The site on this target, a bacterial PLD-like domain-containing protein, is a helical surface where greasy side chains lie among charged and polar ones. A binder has to cover the greasy part without stranding the neighbouring charges away from water or a partner.

Target sequence: MATFLNTSKINFLLDELIQTAKEELILISPFLKFNDRMQELLHDKGGQRLEVNIVYGKQELQPNETKWLAEQKHIKTSFCKNLHAKCYLNENHCIITSMNLYDFSQVNNNEMGVSFSKTQDKLLYNGAYEEAQRLLRISGENKPAVPASEQHQEWSKLTTAKLAEHLGKSSNEIFGLLLKEGYLEMIKGSYELTEKGRKVAGGEKRISKYGGAPYFLWNKPKPKQ

Starting binder, a helical minibinder of 63 residues: MLSEEEKDFLRFLLDKLMQAIKDGDFEKAKRIYDYMMRKFGKYKIIRENLEKLMKIIEEKEKQ

Backbone model:
């Protein structure tokens, strides 16, 4: 059943929509600005072998977004002239909203939207899906330079958030465990990767290109025998 | 101190979490728990109640 959304509910459901996408993810927004959380969510889709399609409408993306997107081999961006729609969908859910693809914490704007599902609102979902596909077809394409199969091996590691999901724990619990095991340390209020974290857990520190906090990548935990 | 908008949002999230538990979708319940901790975990009372709720989620998952 279609649900009315204010700003906070849009932010939550968009986070959920991206996080749970397993087969398809299409993000339509005239203007793009990614914070660290959005980068984390979109990066994780590469480790899950999901190609992300982003349709944008401003010919001149900001330099930081352009550079970060070029580094994400699983993200296909397409320019759509005269785009004003803001529509986000995966294989199960769709959100149509006033809100551009922004960082959850930066928005003091009053936004509205609706969410609906393929199962409960089939005609509405199919209409949105067909329009999204039309926009992809008429848009100018920016294709990845490297085949997705080659990128897959390089992105098998998990972000801390995805590691938490894999182990059935909250993000706070996982950071606590990483500190306890000596894979991270707290230095002047910031998490830093230790030599043990790098060597034993395969930890890698990534610096946000948009001035946000760094994030970390980890090897998948081995199954217990 | 929570605004009326924050209280409404917290109620919305809690309703979604409780429905996920009722449906047996514990993966979804844990995702909602994590989101609530990121947004409201700075409030000690809310954080403590969420931690208790996570124990309930884990206990029901084992059943």
């Amino acid at each position: 059943m279609a649900t009315f959304l204010n700003t906070s509910k849009i932010n939550f459901l968009l986070d959920e929509l991206i996080q749970t996408a397993k087969e398809e993810l299409i993000l339509i927004s005239p203007f793009l600005k990614f914070n660290d959380r959005m980068q984390e969510l979109l990066h994780d889709k590469g480790g899950q072998r999901l190609e992300v399609n982003i349709v944008y409408g401003k010919q001149e993306l900001q330099p930081n977004e352009t550079k970060w997107l070029a580094e994400q081999k699983h993200i296909k961006t397409s320019f759509c002239k005269n785009l004003h729609a803001k529509c986000y969908l995966n294989e199960n859910h769709c959100i149509i909203t006033s809100m551009n693809l922004y960082d959850f914490s930066q928005v003091n704007n009053n936004e509205m939207g609706v969410s609906f599902s393929k199962t409960q609102d089939k005609l509405l979902y199919n209409g949105a899906y067909e329009e999204a596909q039309r926009l992809l077809r008429i848009s100018g394409e920016n294709k990845p330079a490297v085949p997705a199969s080659e990128q897959h091996q390089e992105w098998s590691k998990l972000t801390t958030a995805k590691l938490a999901e894999h182990l059935g724990k909250s993000s706070n619990e996982i950071f606590g465990l990483l500190l306890k095991e000596g894979y991270l340390e707290m230095i002047k209020g910031s998490y830093e990767l230790t030599e043990k974290g790098r060597k034993v857990a395969g930890g890698e520190k990534r610096i946000s290109k948009y001035g946000g906090a760094p994030y970390f990548l980890w090897n998948k935990p081995k199954p217990k025998q | 101190m929570l605004s009326e908008e924050e209280k409404d949002f917290l109620r919305f999230l809690l309703d979604k979490l409780m429905q996920a538990i009722k449906d047996g979708d514990f993966e979804k319940a844990k995702r909602i728990y994590d989101y609530m901790m990121r947004k409201f975990g700075k409030y000690k009372i809310i954080r403590e109640n969420l931690e208790k709720l996570m124990k309930i989620i884990e206990e029901k998952e084992k059943q």

All structures and outcomes here are computed, with no assay behind any verdict. Each mutant is compared with the parent, the best design up to that point. Changes are always in the binder, and both chains start with a phenylalanine at position 12, so target residues are marked as such.

## Mutant 1: Tyr35→Phe

Tyr35, in the binder's second helix, packs against target Phe12 and Asp15 and hydrogen-bonds to the backbone of target Phe12. Replacing it with phenylalanine gives a poorer predicted binder. The new ring still meets target Phe12, but the hydrogen bond and the Asp15 contact go, the binder shifts, and its Ile32 leaves target Phe12. The missing hydroxyl probably helps hold the binder in register.

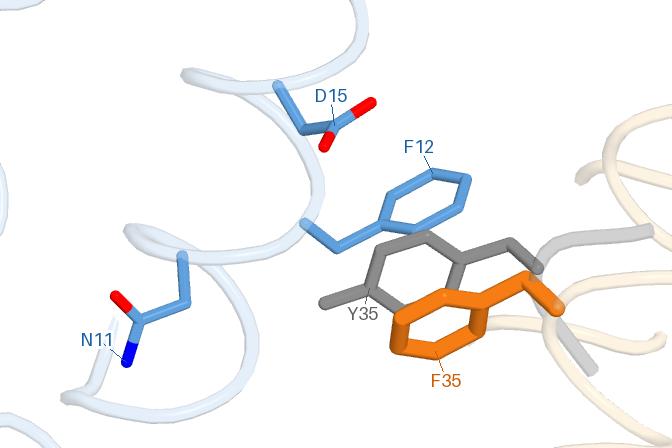
Tyr35→Phe beside target Asn11, Phe12 and Asp15, with the old side chain gray, the new one orange and target residues blue. These views use one predicted model apiece and draw its polar contacts as dashes; the text counts only contacts that most of the models share.

## Mutant 2: Ile45→Gly

Ile45 lies in the third helix and has no lasting contact with the target. Predicted binding is about the same with glycine, which makes no contact either. Glycine can weaken a helix, but no cost shows at the interface, and the parent stays.

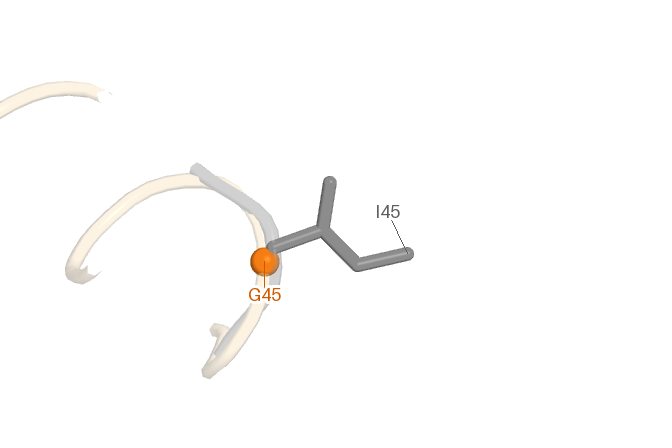
Ile45→Gly, with no target residue near enough to draw.

## Mutant 3: Phe12→Lys

The binder's Phe12, in the first helix, rests against target Lys9 and Phe12. The lysine mutant is a far poorer predicted binder, and it cannot be placed on the target with confidence. A likely reason is that a flexible, positive side chain replaces a flat ring, next to both a greasy residue and another lysine.

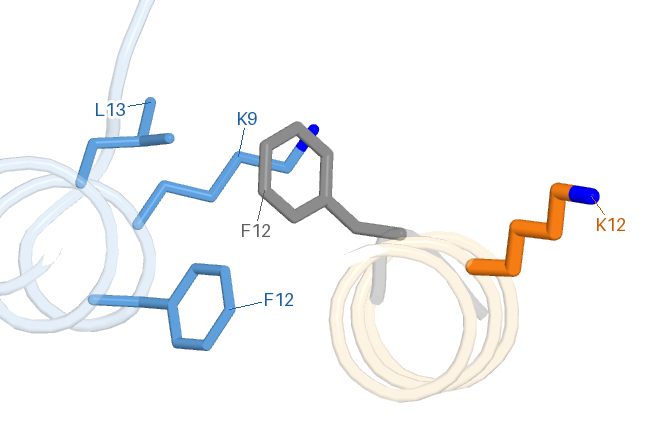
Phe12→Lys with target Lys9, Phe12 and Leu13.

## Mutant 4: Glu27→Gln/Tyr33→Arg

Neither of these second-helix residues touches the target consistently. The mutant is on a par with the parent as a predicted binder and is not kept. Gln27 and Arg33 also stay out of contact, which may be why the added positive charge matters so little.

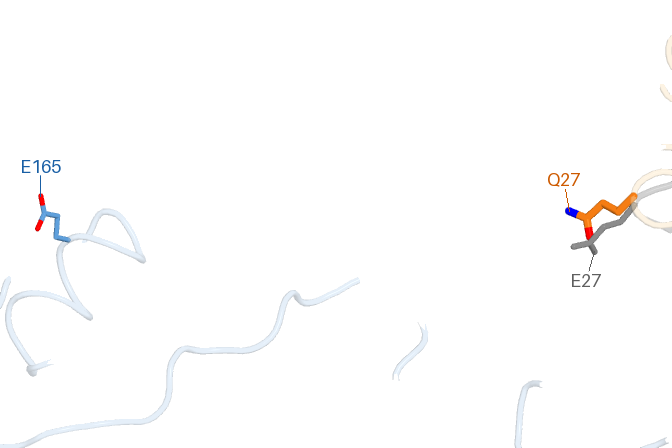
Glu27→Gln with target Glu165.

## Mutant 5: Phe9→Tyr

Phe9, in the first helix, lies against target Ser8, Lys9 and Phe12. Adding a hydroxyl makes a much poorer predicted binder. Tyr9 keeps the same neighbours, but the second helix's contacts change: Tyr35 loses its backbone hydrogen bond and its contact with target Asp15, and Lys28 replaces Arg31 in the salt bridge to target Glu16. The hydroxyl may be hard to accommodate, unsettling the fit further along.

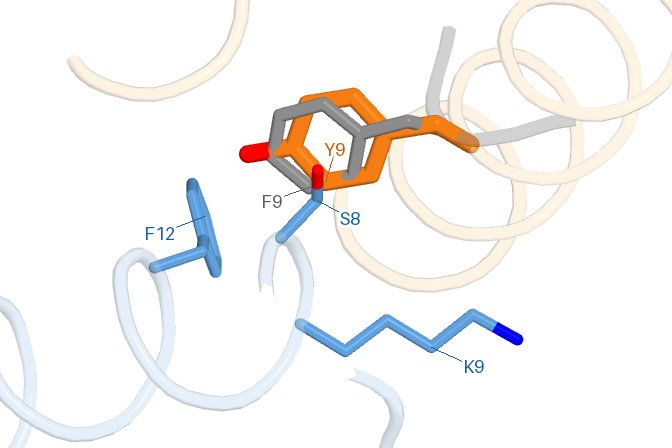
Phe9→Tyr with target Ser8, Lys9 and Phe12.

## Mutant 6: Met18→Phe/Ile32→Val

Met18, in the first helix, has no regular target contact, while Ile32, in the second, packs against target Phe12. Together the changes yield a better predicted binder, which becomes the parent. Phe18 stays off the target and Val32 still meets target Phe12, so the contacts do not explain the gain. The smaller valine might fit more comfortably, or Phe18 might firm up the binder's fold, but neither is tested alone.

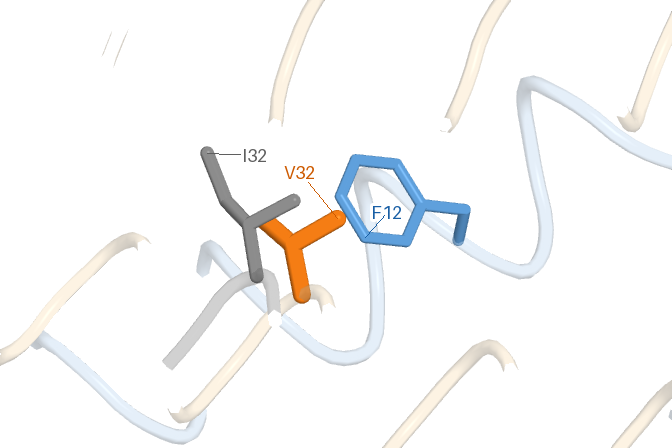
Ile32→Val with target Phe12.

## Mutant 7: Phe12→Met/Leu13→Lys

The binder's Phe12 touches target Lys9 and Phe12, and its Leu13 also leans on target Phe12. Predicted binding falls sharply, and no reliable placement emerges. Losing the ring and putting a charge beside a greasy target residue could each do harm, and this pair cannot tell them apart.

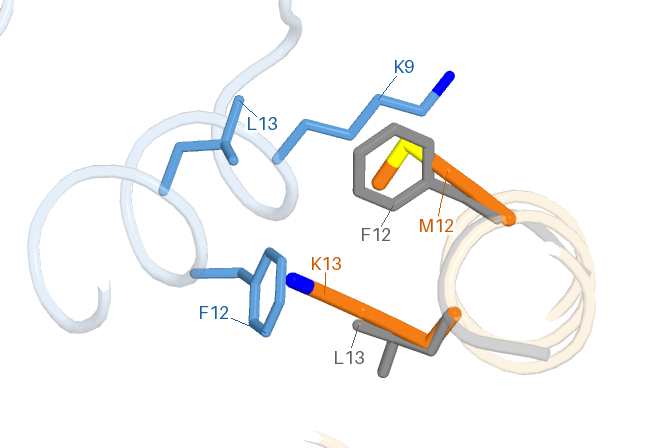
Phe12→Met/Leu13→Lys laid onto the parent's pose, with target Lys9, Phe12 and Leu13.

## Mutant 8: Met37→Tyr/Arg38→Glu

Both positions are in the second helix. Met37 makes no stable contact, whereas Arg38 forms a salt bridge with target Asp15 while sitting near the like-charged target Arg37. This mutant is a far poorer predicted binder.

Tyr37 reaches target Asn172, and Glu38 only grazes target Ala213. The Asp15 salt bridge is gone, as are Tyr35's hydrogen bond and a contact between Arg31 and target Thr20. Glutamate might seem a good match for target Arg37, but repulsion from Asp15 plausibly outweighs that. Tyr37 may also contribute to the loss.

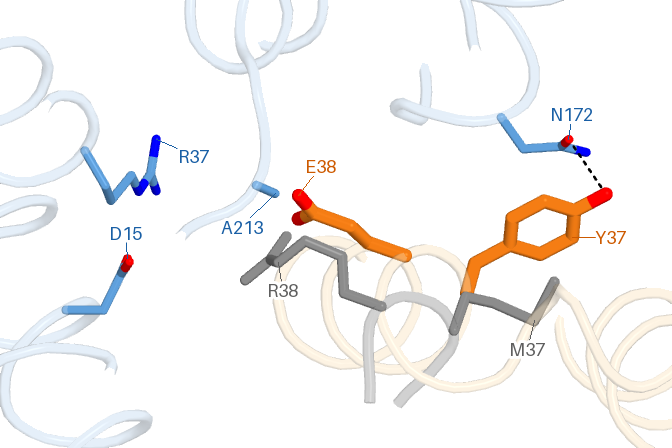
Met37→Tyr/Arg38→Glu with target Asp15, Arg37, Asn172 and Ala213.

## Mutant 9: Tyr35→Asn/Glu58→Gln

Tyr35 supplies the backbone hydrogen bond and packs on target Phe12 and Asp15; Glu58, in the third helix, has no settled contact. The result is a much poorer predicted binder. Asn35 retains only the contact with target Phe12, and Gln58 gains none. Asparagine can donate a hydrogen bond but is probably too short to make this one. That agrees with the phenylalanine result, although the change at 58 is not separated out.

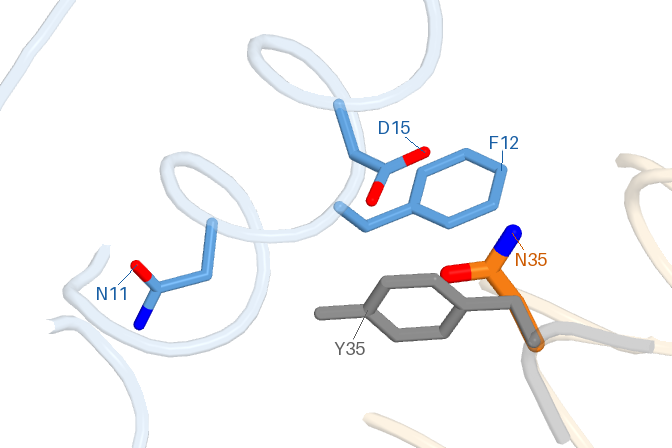
Tyr35→Asn with target Asn11, Phe12 and Asp15.

## Mutant 10: Asp34→Asn/Met54→Leu

Asp34, in the second helix, and Met54, in the third, both lack persistent target contacts. Changing them leaves predicted binding essentially level, so the parent stands. Both replacements are conservative, and neither engages the target.

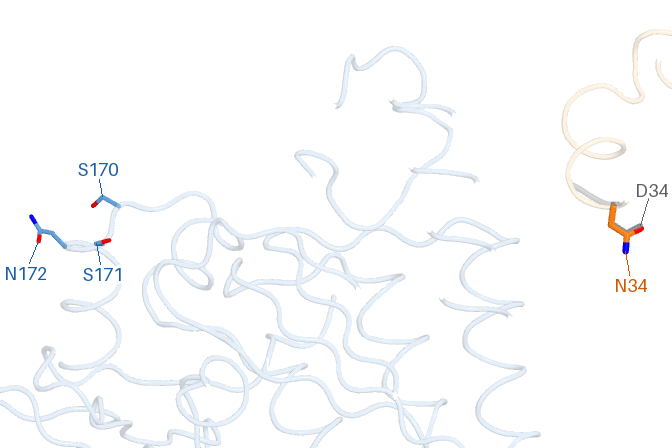
Asp34→Asn with target Ser170, Ser171 and Asn172.

## Mutant 11: Phe26→Tyr

Phe26 sits in the second helix, away from the target. With tyrosine the design is neither a better nor a poorer predicted binder. Tyr26 is also out of contact, so its hydroxyl presumably has nothing at the interface to help or disturb.

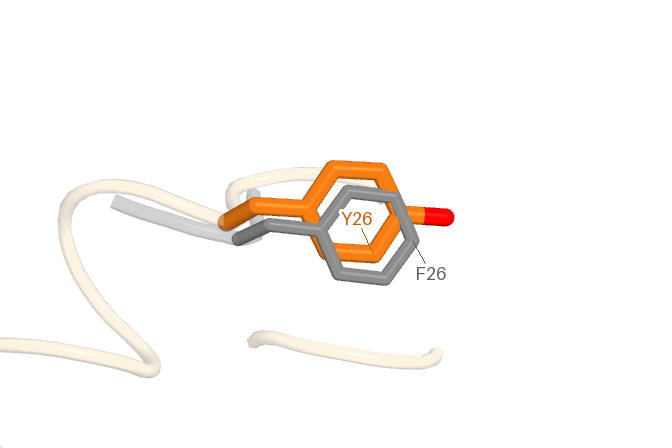
Phe26→Tyr, with no target residue within drawing range.

## Mutant 12: Val32→Leu/Asp34→Gly

Val32 packs against target Phe12, and Asp34 has no consistent partner. A far poorer predicted binder results. Leu32 still touches target Phe12 and Gly34 makes no contact, but the binder moves. Its Lys16 comes onto target Phe12, Arg31 leaves target Gln19 and Thr20, and Tyr35 loses its hydrogen bond. Leucine's different shape may crowd the interface, glycine may loosen the helix carrying these contacts, or both.

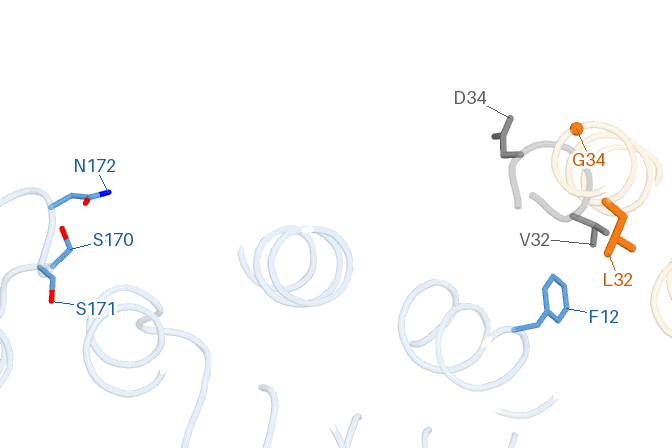
Val32→Leu/Asp34→Gly with target Phe12, Ser170, Ser171 and Asn172.

## Mutant 13: Asp34→Arg

This change reverses the charge of Asp34, which holds no target residue. The mutant is a comparable predicted binder and is not carried forward. Arg34 finds no steady partner either, suggesting that charge matters little here.

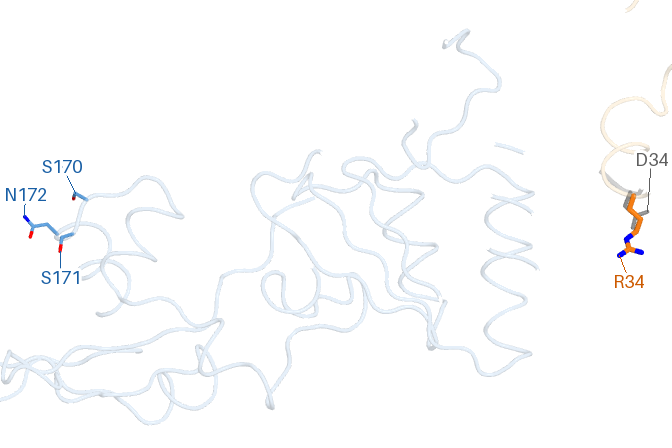
Asp34→Arg with target Ser170, Ser171 and Asn172.

## Mutant 14: Asp34→Phe/Glu58→Leu

Two acidic residues without regular target contacts become hydrophobic. Predicted binding hardly moves, and the parent remains. Neither Phe34 nor Leu58 settles against the target, so the extra greasy surface apparently has nothing to cover.

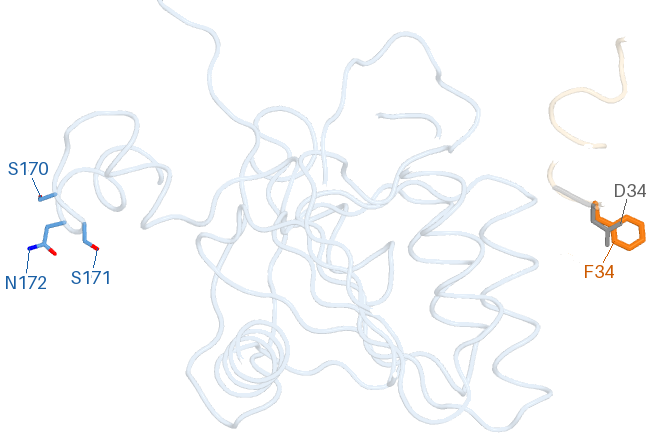
Asp34→Phe with target Ser170, Ser171 and Asn172.

## Mutant 15: Asp34→Asn

Here the non-contacting Asp34 becomes its amide, with no accompanying change. As a predicted binder, the mutant roughly matches the parent and does not replace it. Asn34 stays free of the target. Position 34 thus accepts asparagine, arginine and phenylalanine, which leaves glycine's effect on the helix, or its partner Leu32, as the likelier cause of mutant 12's loss.

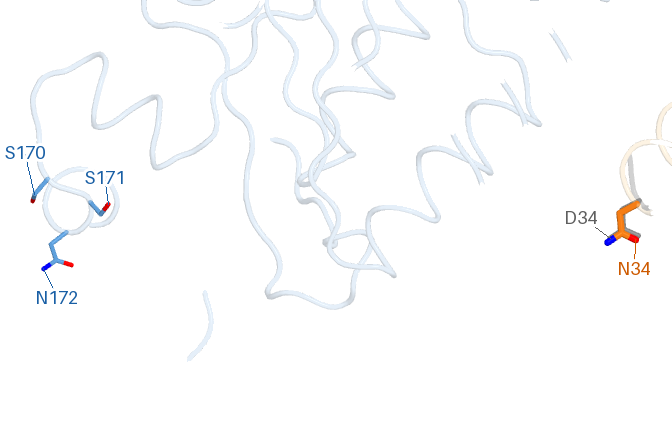
The single change Asp34→Asn with target Ser170, Ser171 and Asn172.

## Mutant 16: Phe12→Tyr

The binder's Phe12 packs against target Lys9 and Phe12. Tyrosine here makes a better predicted binder, and the change is kept. Tyr12 holds both contacts, while the salt bridge from the binder's Asp8 to target Lys9 disappears. Keeping the ring probably preserves the packing that the lysine and methionine mutants put at risk. The hydroxyl may suit the polar surroundings of target Lys9, but no new hydrogen bond appears, so the contacts leave the gain unexplained.

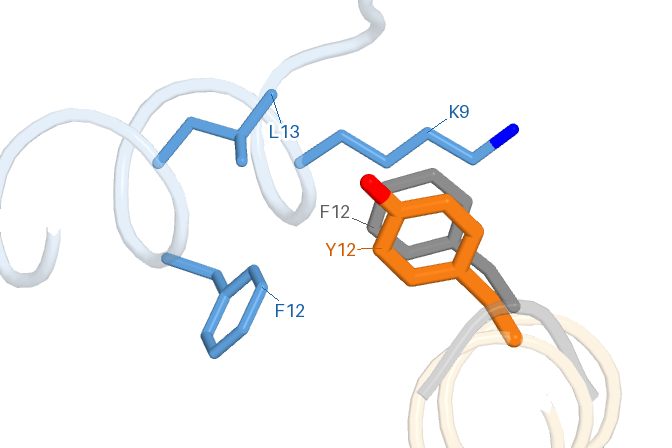
Phe12→Tyr with target Lys9, Phe12 and Leu13.

## The best design

Mutant 16 is the best overall, carrying Phe12→Tyr/Met18→Phe/Ile32→Val relative to the start. It is a better predicted binder than the starting design, and its interface is modelled with confidence.

Final sequence: MLSEEEKDFLRYLLDKLFQAIKDGDFEKAKRVYDYMMRKFGKYKIIRENLEKLMKIIEEKEKQ

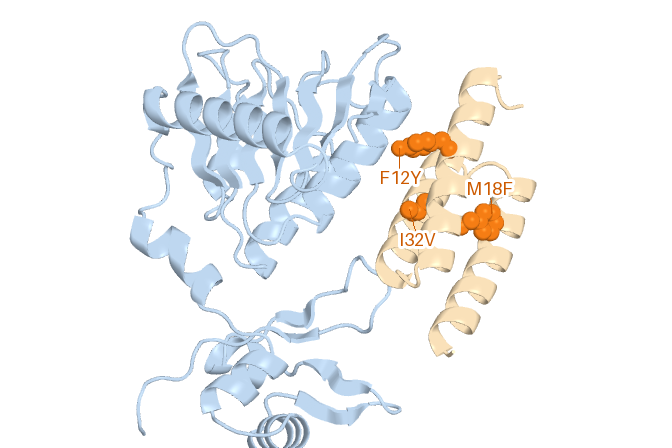
The final complex, with the target pale blue, the binder pale orange and side chains that differ from the start as orange spheres.

## What this target asks of a binder

The predictions favor a close-fitting cluster around target Phe12, built from binder positions 9, 12, 13, 32 and 35. Position 9 prefers phenylalanine to tyrosine, while position 12 prefers tyrosine to phenylalanine, so a hydroxyl has to be judged site by site. Position 35 does best with tyrosine, whose ring packs while its hydroxyl is well suited to bond to the target backbone. Leucine at 13 and valine at 32, the latter introduced along with Phe18, complete the cluster, though neither is tested on its own.

Around this core, the modelled interface pairs Arg31 with target Glu16 and Arg38 with target Asp15, and Arg31 also lies against target Gln19 and Thr20. The Asp8 salt bridge appears dispensable. Changes tried at 26, 27, 33, 45 and 54, and most of those at 34, make little predicted difference.

The predictions argue against lysine at 12, tyrosine at 9, and any change that costs Tyr35 its hydrogen bond. They also disfavor methionine at 12 with lysine at 13, tyrosine at 37 with glutamate at 38, and leucine at 32 with glycine at 34, each seen only as a pair.